Engineer: The target is a response regulatory domain-containing protein from Verrucomicrobiota: MKRKSHILAVDDEPIIGESIAFLLEAPHRKVVVASDGQQALALAAKEKFDIVITDHRMPRSGGLELVKKLRQRNYNGKIVILSAYLSPENIGTYEELAVDEVVGKPFDSTELRDIIADLEEEIDEAI

The starting nanobody, numbered sequentially along its chain, is: QVQLQESGGGLVQPGGSLRLSCAASGTMARISSLGWYRQAPGKERELVASIFPNGFTKYAESVEGRFTISRDNVKNTLYLQMNSLKPEDTAMYYCRDLLSDSWGQGTQVTVSS

Backbone model:
């Protein structure tokens, strides 16, 4: 039996977060949506997430700042970045922060689903 | 990859109706959520309607009860039925695959007496 997988999806456009939750819906998953980095940090303080999916570009405080704060708070789970464009500097910083996947926009919906499934397998194998 | 093309826009009088179509060329995943957006002159692009793979729909308050989003998985086409059109509905209308972040080029709707 698969253990329950807890996923946090962060996007400033609510319909996008809802669409990610719909794509990833499964009996072994709980998908929670946040509309910005502050809401994401508040949720992560209340619940342990296995995977965080965040957009790189968000108003006021982007995905990079969110990832920095998550790692500073000892979040040790998986991190996936969704981005249309990343500078070499941002790519390097995400690597230093141990980001697990960067997914370029536009992406195929099955691609995101497969990436999440692969990360879940990695989590299961580490136990 | 999804390539999207809208059609069906035009000039219509207030109270009239139009049906927009969004045809996919290439592969459109049945598991994707789809949406219609619009952009009026000098305004930001806004979500008008969305449809999930299970058929669940959402609408902006300004169009609820007047617009109906639907999809035909056999024809690989997204539709927007627009009834009781108002001058405020004048805009460029775009279809979007919400997860892949793919956009069509738009079709103009003009509601004028």
């Amino acid at each position: 039996m698969k253990r329950k997988s807890h996923i946090l999806a962060v996007d400033d456009e609510p319909i996008i977060g809802e669409s990610i939750a719909f794509l990833l819906e499964a009996p072994h998953r709980k998908v929670v949506v946040a509309s910005d980095g502050q809401q994401a940090l508040a949720l992560a303080a209340k619940e342990k997430f296995d995977i965080v999916i965040t957009d790189h570009r968000m108003p006021r405080s982007g995905g990079l700042e969110l990832v920095k704060k998550l790692r500073q708070r000892n979040y040790n789970g998986k991190i996936v970045i969704l981005s249309a464009y990343l500078s070499p500097e941002n790519i390097g910083t995400y690597e230093e922060l141990a980001v697990d996947e960067v997914v370029g926009k536009p992406f195929d919906s099955t691609e995101l689903r497969d990436i999440i499934a692969d990360l879940e397998e990695e989590i299961d194998e580490a136990i | 990859q999804v390539q999207l093309q809208e059609s069906g826009g035009g000039l219509v009088q207030p109270g009239g109706s139009l049906r927009l179509s969004c045809a996919a060329s290439g592969t459109m995943a049945r598991i994707s959520s789809l949406g219609w957006y619009r952009q009026a002159p000098g305004k930001e692009r806004e979500l008008v309607a969305s449809i999930f793979p299970n058929g669940f729909t959402k609408y902006a308050e300004s169009v609820e009860g007047r617009f109906t989003i639907s999809r035909d998985n056999v024809k690989n086409t997204l539709y927007l039925q627009m009834n009781s059109l108002k001058p405020e509905d004048t805009a460029m209308y775009y279809c979007r695959d919400l997860l892949s972040d793919s956009w069509g080029q738009g079709t103009q709707v003009t509601v004028s007496s």

How does it sit?

Analyst: Every structure and outcome here comes from computation, not experiment. The binder's CDR2 covers target Ile15, Glu18 and Phe22, while CDR3 lays Leu98 and Leu99 against the same helix and pairs backbones with target Phe107. Binder Arg96 and Lys58 form salt bridges with target Glu13 and Glu18, respectively. This is our initial working design.

Engineer: What happens with S33D in CDR1 plus R96H in CDR3?

Analyst: The mutant ranks far lower, with no reliable pose. Binder Ser33 grazes target Ser19, and Arg96 pairs with target Glu13. Shorter, mostly neutral histidine would struggle to keep that salt bridge, but either substitution could be responsible.

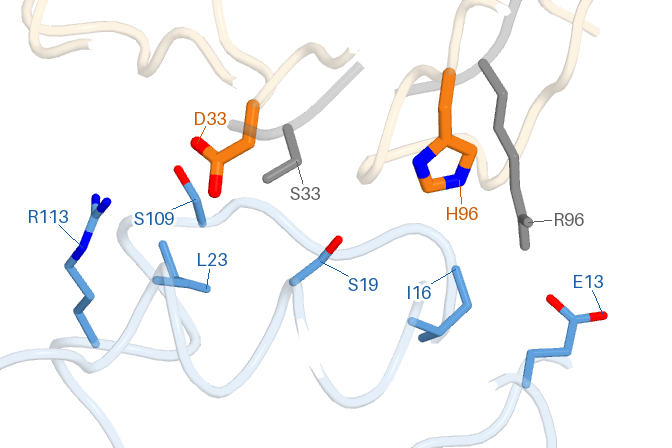
S33D and R96H near target Glu13 and Ser19, with old side chains gray, new ones orange and target residues blue. In every panel, a dashed line is a polar contact in that particular model; the text goes by what most predictions agree on, which may be fewer bonds.

Engineer: And S33L?

Analyst: The calculation strongly disfavors it and cannot place the binder confidently. Serine only brushes target Ser19, but there may be too little room for leucine.

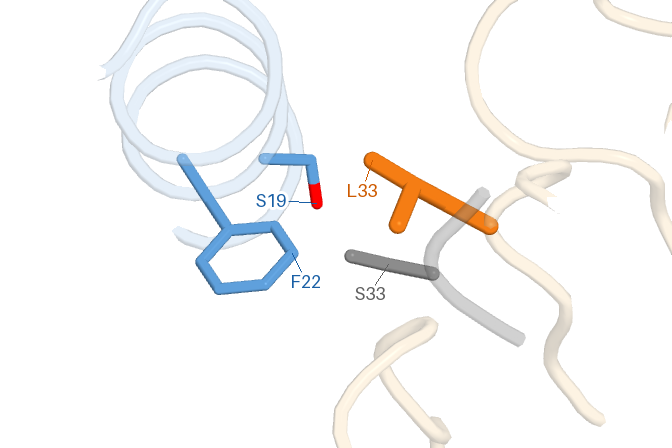
S33L beside target Ser19 and Phe22.

Engineer: What about M28L, also in CDR1?

Analyst: It ranks about the same. Neither methionine nor leucine touches the target consistently, so the working design stays.

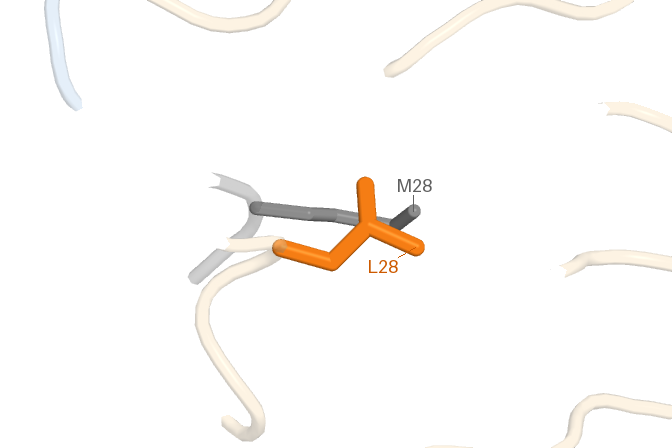
M28L, with no target residue near enough to draw.

Engineer: Suppose we combine S50L in CDR2 with L99I in CDR3.

Analyst: That ranks lower, and the pose becomes uncertain. Binder Ser50 rests on target Ile15, while Leu99 contacts target Ser19, Ile20, Leu23 and Ser109. Added bulk at 50 or altered branching at 99 could disturb the fit.

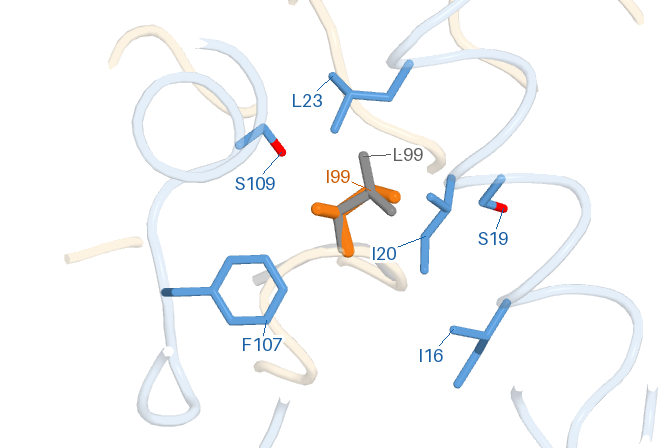
L99I among target Ser19, Ile20, Leu23 and Ser109.

Engineer: How does F52W in CDR2 fare?

Analyst: It is heavily disfavored. Binder Phe52 lies against target Ile15, Glu18 and Phe22, and tryptophan yields no dependable pose. Its larger ring system probably overfills that space.

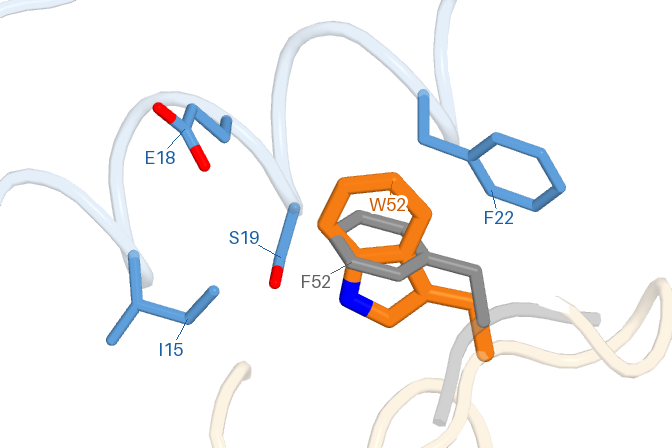
F52W against target Ile15, Glu18 and Phe22.

Engineer: Back in CDR1, what does S32A do?

Analyst: The ranking is essentially unchanged, so it is not kept. The hydrogen bond from binder Ser32 to target Ser109 dwindles to a faint touch, and binder Pro53 loses its packing on target Phe22. Neither contact appears essential.

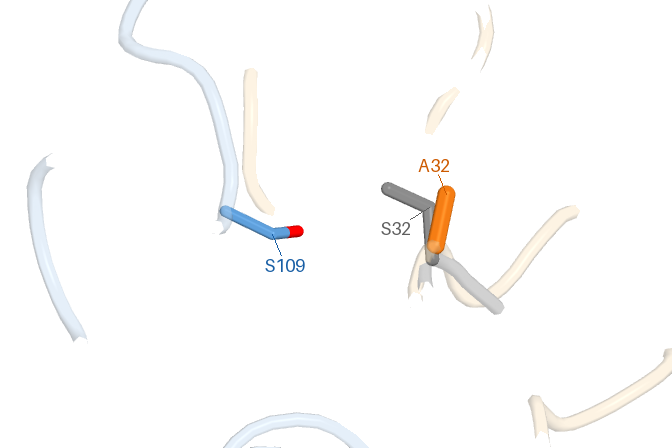
S32A next to target Ser109.

Engineer: And S32T with L98W in CDR3?

Analyst: This mutant ranks much lower and has no trustworthy pose. Threonine retains the hydroxyl that bonds to target Ser109, whereas tryptophan adds considerable bulk where binder Leu98 meets target Ile15 and Ile16. Crowding is plausible, though the effects are not separated.

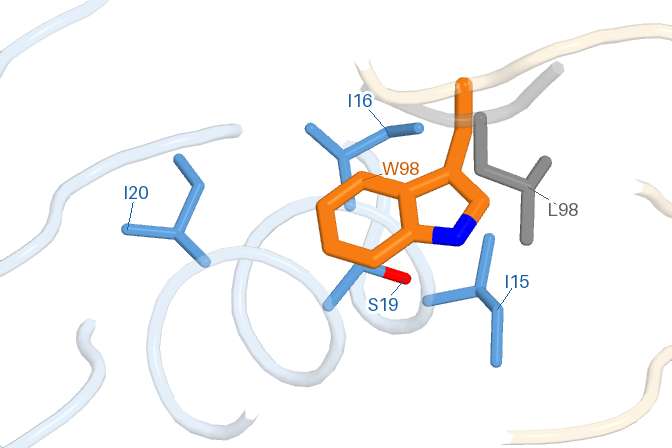
L98W, laid onto the earlier design's pose, near target Ile15 and Ile16.

Engineer: What if S32T comes with S100K in CDR3?

Analyst: The calculation disfavors the pair, leaving its placement unclear. Binder Ser100 makes a backbone hydrogen bond with target Phe107, which a long, charged side chain might disturb. Threonine at 32 could also contribute.

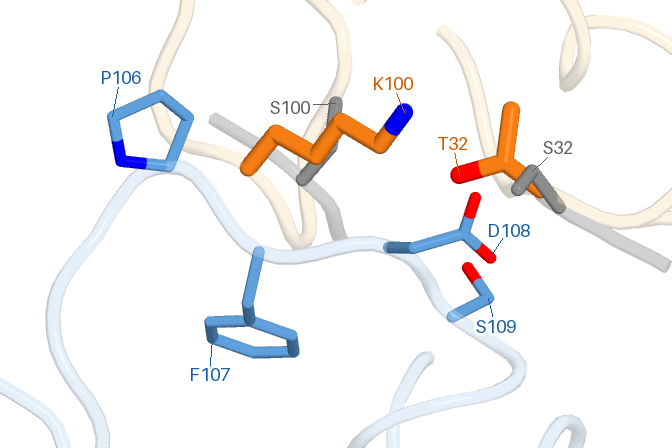
S100K and S32T near target Phe107 and Ser109.

Engineer: How about S33D alone?

Analyst: It ranks lower, without a settled pose. Like leucine, aspartate is larger than the serine beside target Ser19, suggesting limited space. The drop is greater when R96H accompanies it, hinting that binder Arg96 matters too.

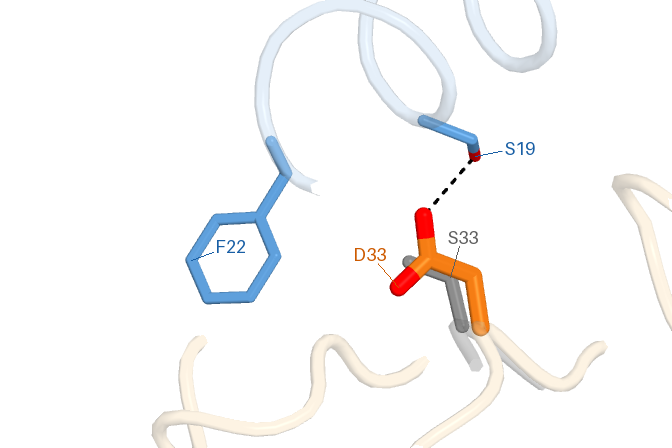
S33D beside target Ser19 and Phe22.

Engineer: What does L99W give?

Analyst: A far lower rank and no confident placement. Binder Leu99 fits between target Ser19, Ile20, Leu23 and Ser109, a space that seems too tight for tryptophan.

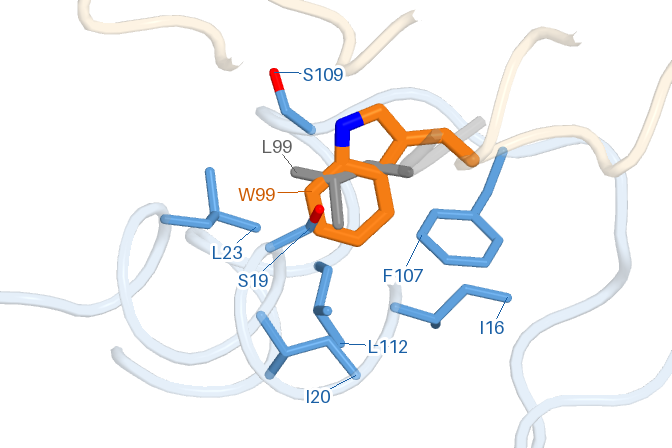
L99W among target Ile20, Leu23, Phe107 and Ser109.

Engineer: And D97T, in the same loop?

Analyst: It is strongly disfavored, with the pose unresolved. Binder Asp97 hardly reaches target Ser109, so the contacts do not explain this. It may help shape CDR3.

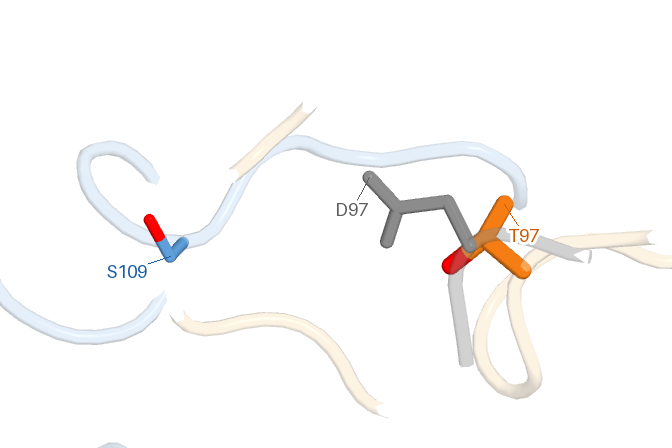
D97T near target Ser109.

Engineer: Take F52M and P53L together in CDR2.

Analyst: They rank lower, and no clear pose emerges. Binder Phe52 and Pro53 both lean on target Phe22. Replacing rigid rings with flexible chains may loosen the packing, though neither substitution can be singled out.

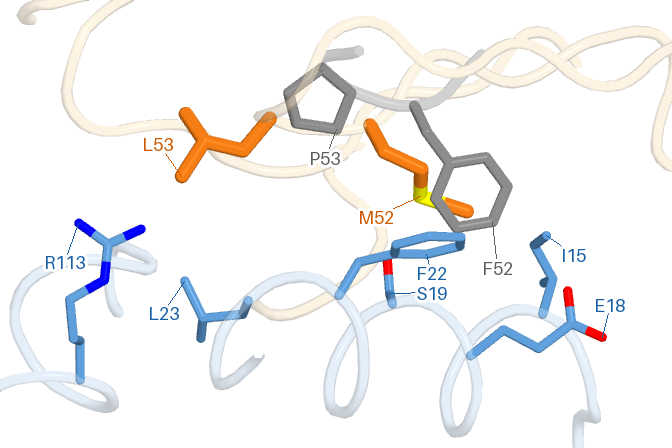
F52M and P53L near target Ile15, Glu18 and Phe22.

Engineer: What about R96Q with S102N in CDR3?

Analyst: The mutant is disfavored and its placement is doubtful. Neutral glutamine cannot reproduce the salt bridge to target Glu13, while binder Ser102 only skims target Pro106. Lost charge is the likelier cause, though it is not isolated.

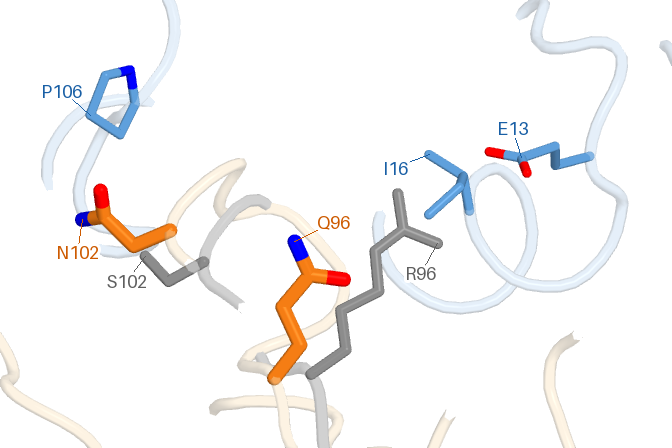
R96Q and S102N with target Glu13 and Pro106.

Engineer: And F52Y plus L99M?

Analyst: That combination ranks lower, again without a reliable pose. Tyrosine adds a hydroxyl to the ring against target Ile15 and Phe22, and methionine removes the branching near target Ile20. Either might spoil a close fit.

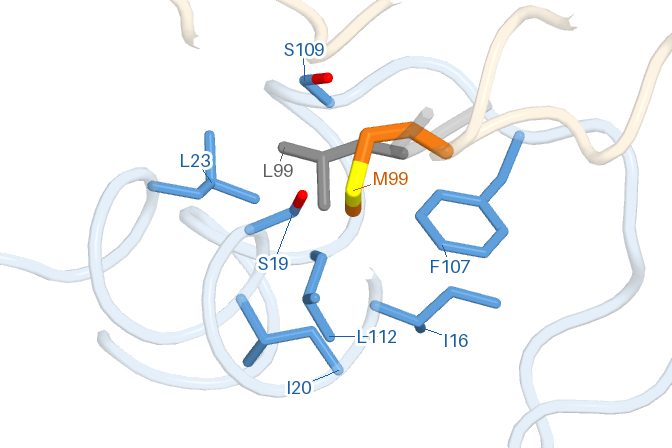
L99M near target Ser19, Ile20 and Leu23.

Engineer: How does P53K do?

Analyst: The calculation disfavors it sharply and finds no convincing pose. Binder Pro53 touches target Phe22, and a long, charged lysine probably suits that hydrophobic surface poorly.

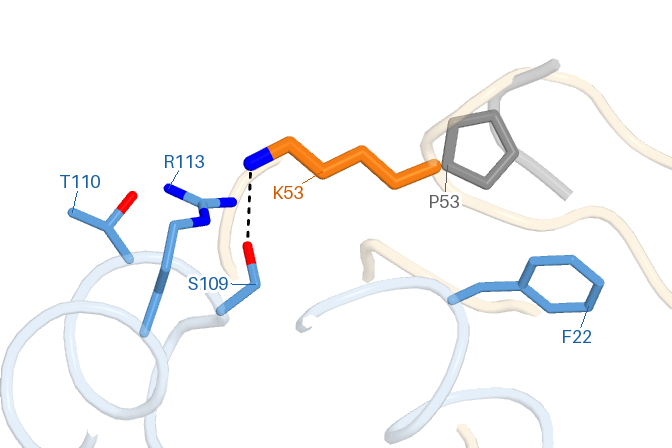
P53K near target Phe22 and Arg113.

Engineer: What about S32V with P53S?

Analyst: This mutant ranks far higher and becomes the working design. Binder residue 32 trades its hydrogen bond to target Ser109 for packing on target Phe22, which Ser53 now only grazes. Valine may cover the aromatic ring better while serine makes room, but the credit belongs to the pair.

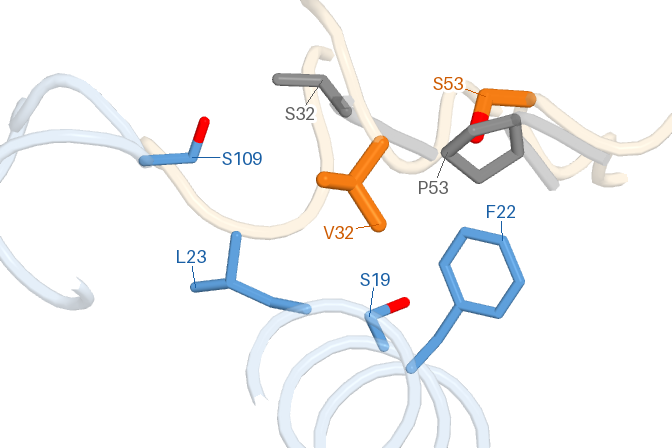
S32V and P53S with target Phe22, Leu23 and Ser109.

Engineer: On that background, what does S100G do?

Analyst: It is favored, and we carry it forward. Glycine keeps the backbone bond to target Phe107. Binder Leu99 gains packing on target Phe107 and Leu112, and binder Arg30 gains a backbone hydrogen bond to target Ser109, although Leu98 loses target Ile16. Glycine's flexibility may let the loop settle closer.

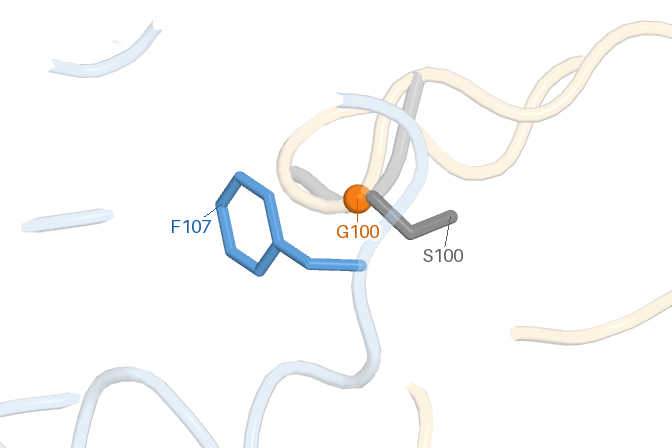
S100G beside target Phe107.

Engineer: And L99V?

Analyst: It ranks higher still and joins the working design. Valine keeps target Ser19, Ile20 and Phe107, gives up Leu23 and Leu112, and picks up Ser109. Binder Leu98 also regains target Ile16, so the smaller side chain may let both neighbors fit.

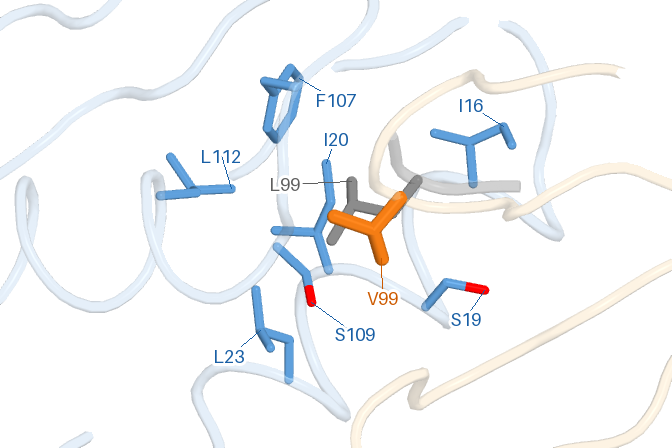
L99V among target Ser19, Ile20, Phe107 and Ser109.

Engineer: What about N54M in CDR2 with D101E in CDR3?

Analyst: Together they rank far lower, with no dependable pose. Binder Asn54 rests on target Phe22, and Asp101 on target Lys105. Both replacements are longer and might crowd those contacts, but the cause is unresolved.

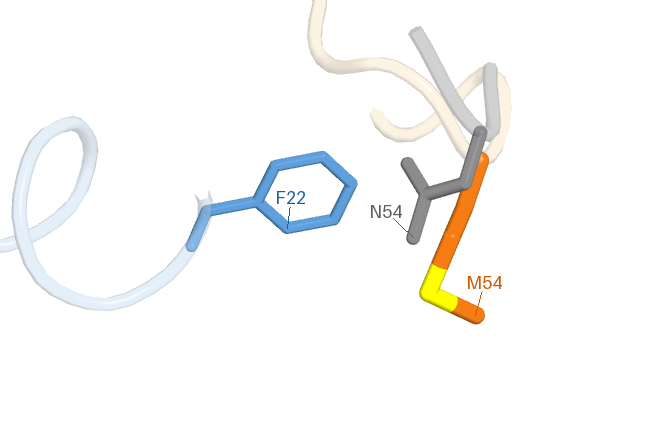
N54M, laid onto the earlier design's pose, beside target Phe22.

Engineer: Which design comes out best overall?

Analyst: The one carrying S32V, P53S, L99V and S100G, which ranks far above the start and has a confidently predicted interface: QVQLQESGGGLVQPGGSLRLSCAASGTMARIVSLGWYRQAPGKERELVASIFSNGFTKYAESVEGRFTISRDNVKNTLYLQMNSLKPEDTAMYYCRDLVGDSWGQGTQVTVSS

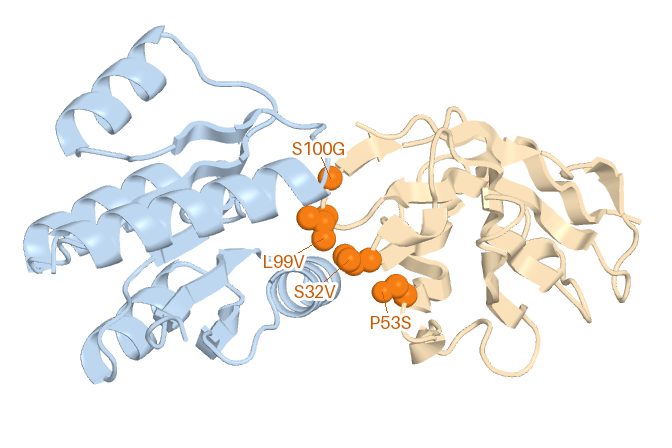
The final complex, with the target pale blue, the binder pale orange and side chains that differ from the start as orange spheres.

Engineer: So what does this target want from a binder?

Analyst: The predictions favor closely fitted hydrophobic cover along the target helix from Ile15 to Leu23. Binder Val32, introduced alongside Ser53, covers Phe22 and Leu23, while Phe52 spans Ile15 to Phe22. Binder Leu98 meets Ile15 and Ile16, and compact Val99 sits by Ile20 and Phe107, followed by glycine for the backbone pairing.

Around that core, the favored design keeps binder Arg96 and Tyr37 at target Glu13, Lys58 at Glu18, and a small Ser33 hydrogen-bonded to Ser19. The predictions argue against tryptophan at binder positions 52 and 99, leucine or aspartate at 33, lysine at 53 and threonine at 97. Enlarging Leu98 or removing the charge at 96 also looks risky, though that evidence comes only from paired substitutions.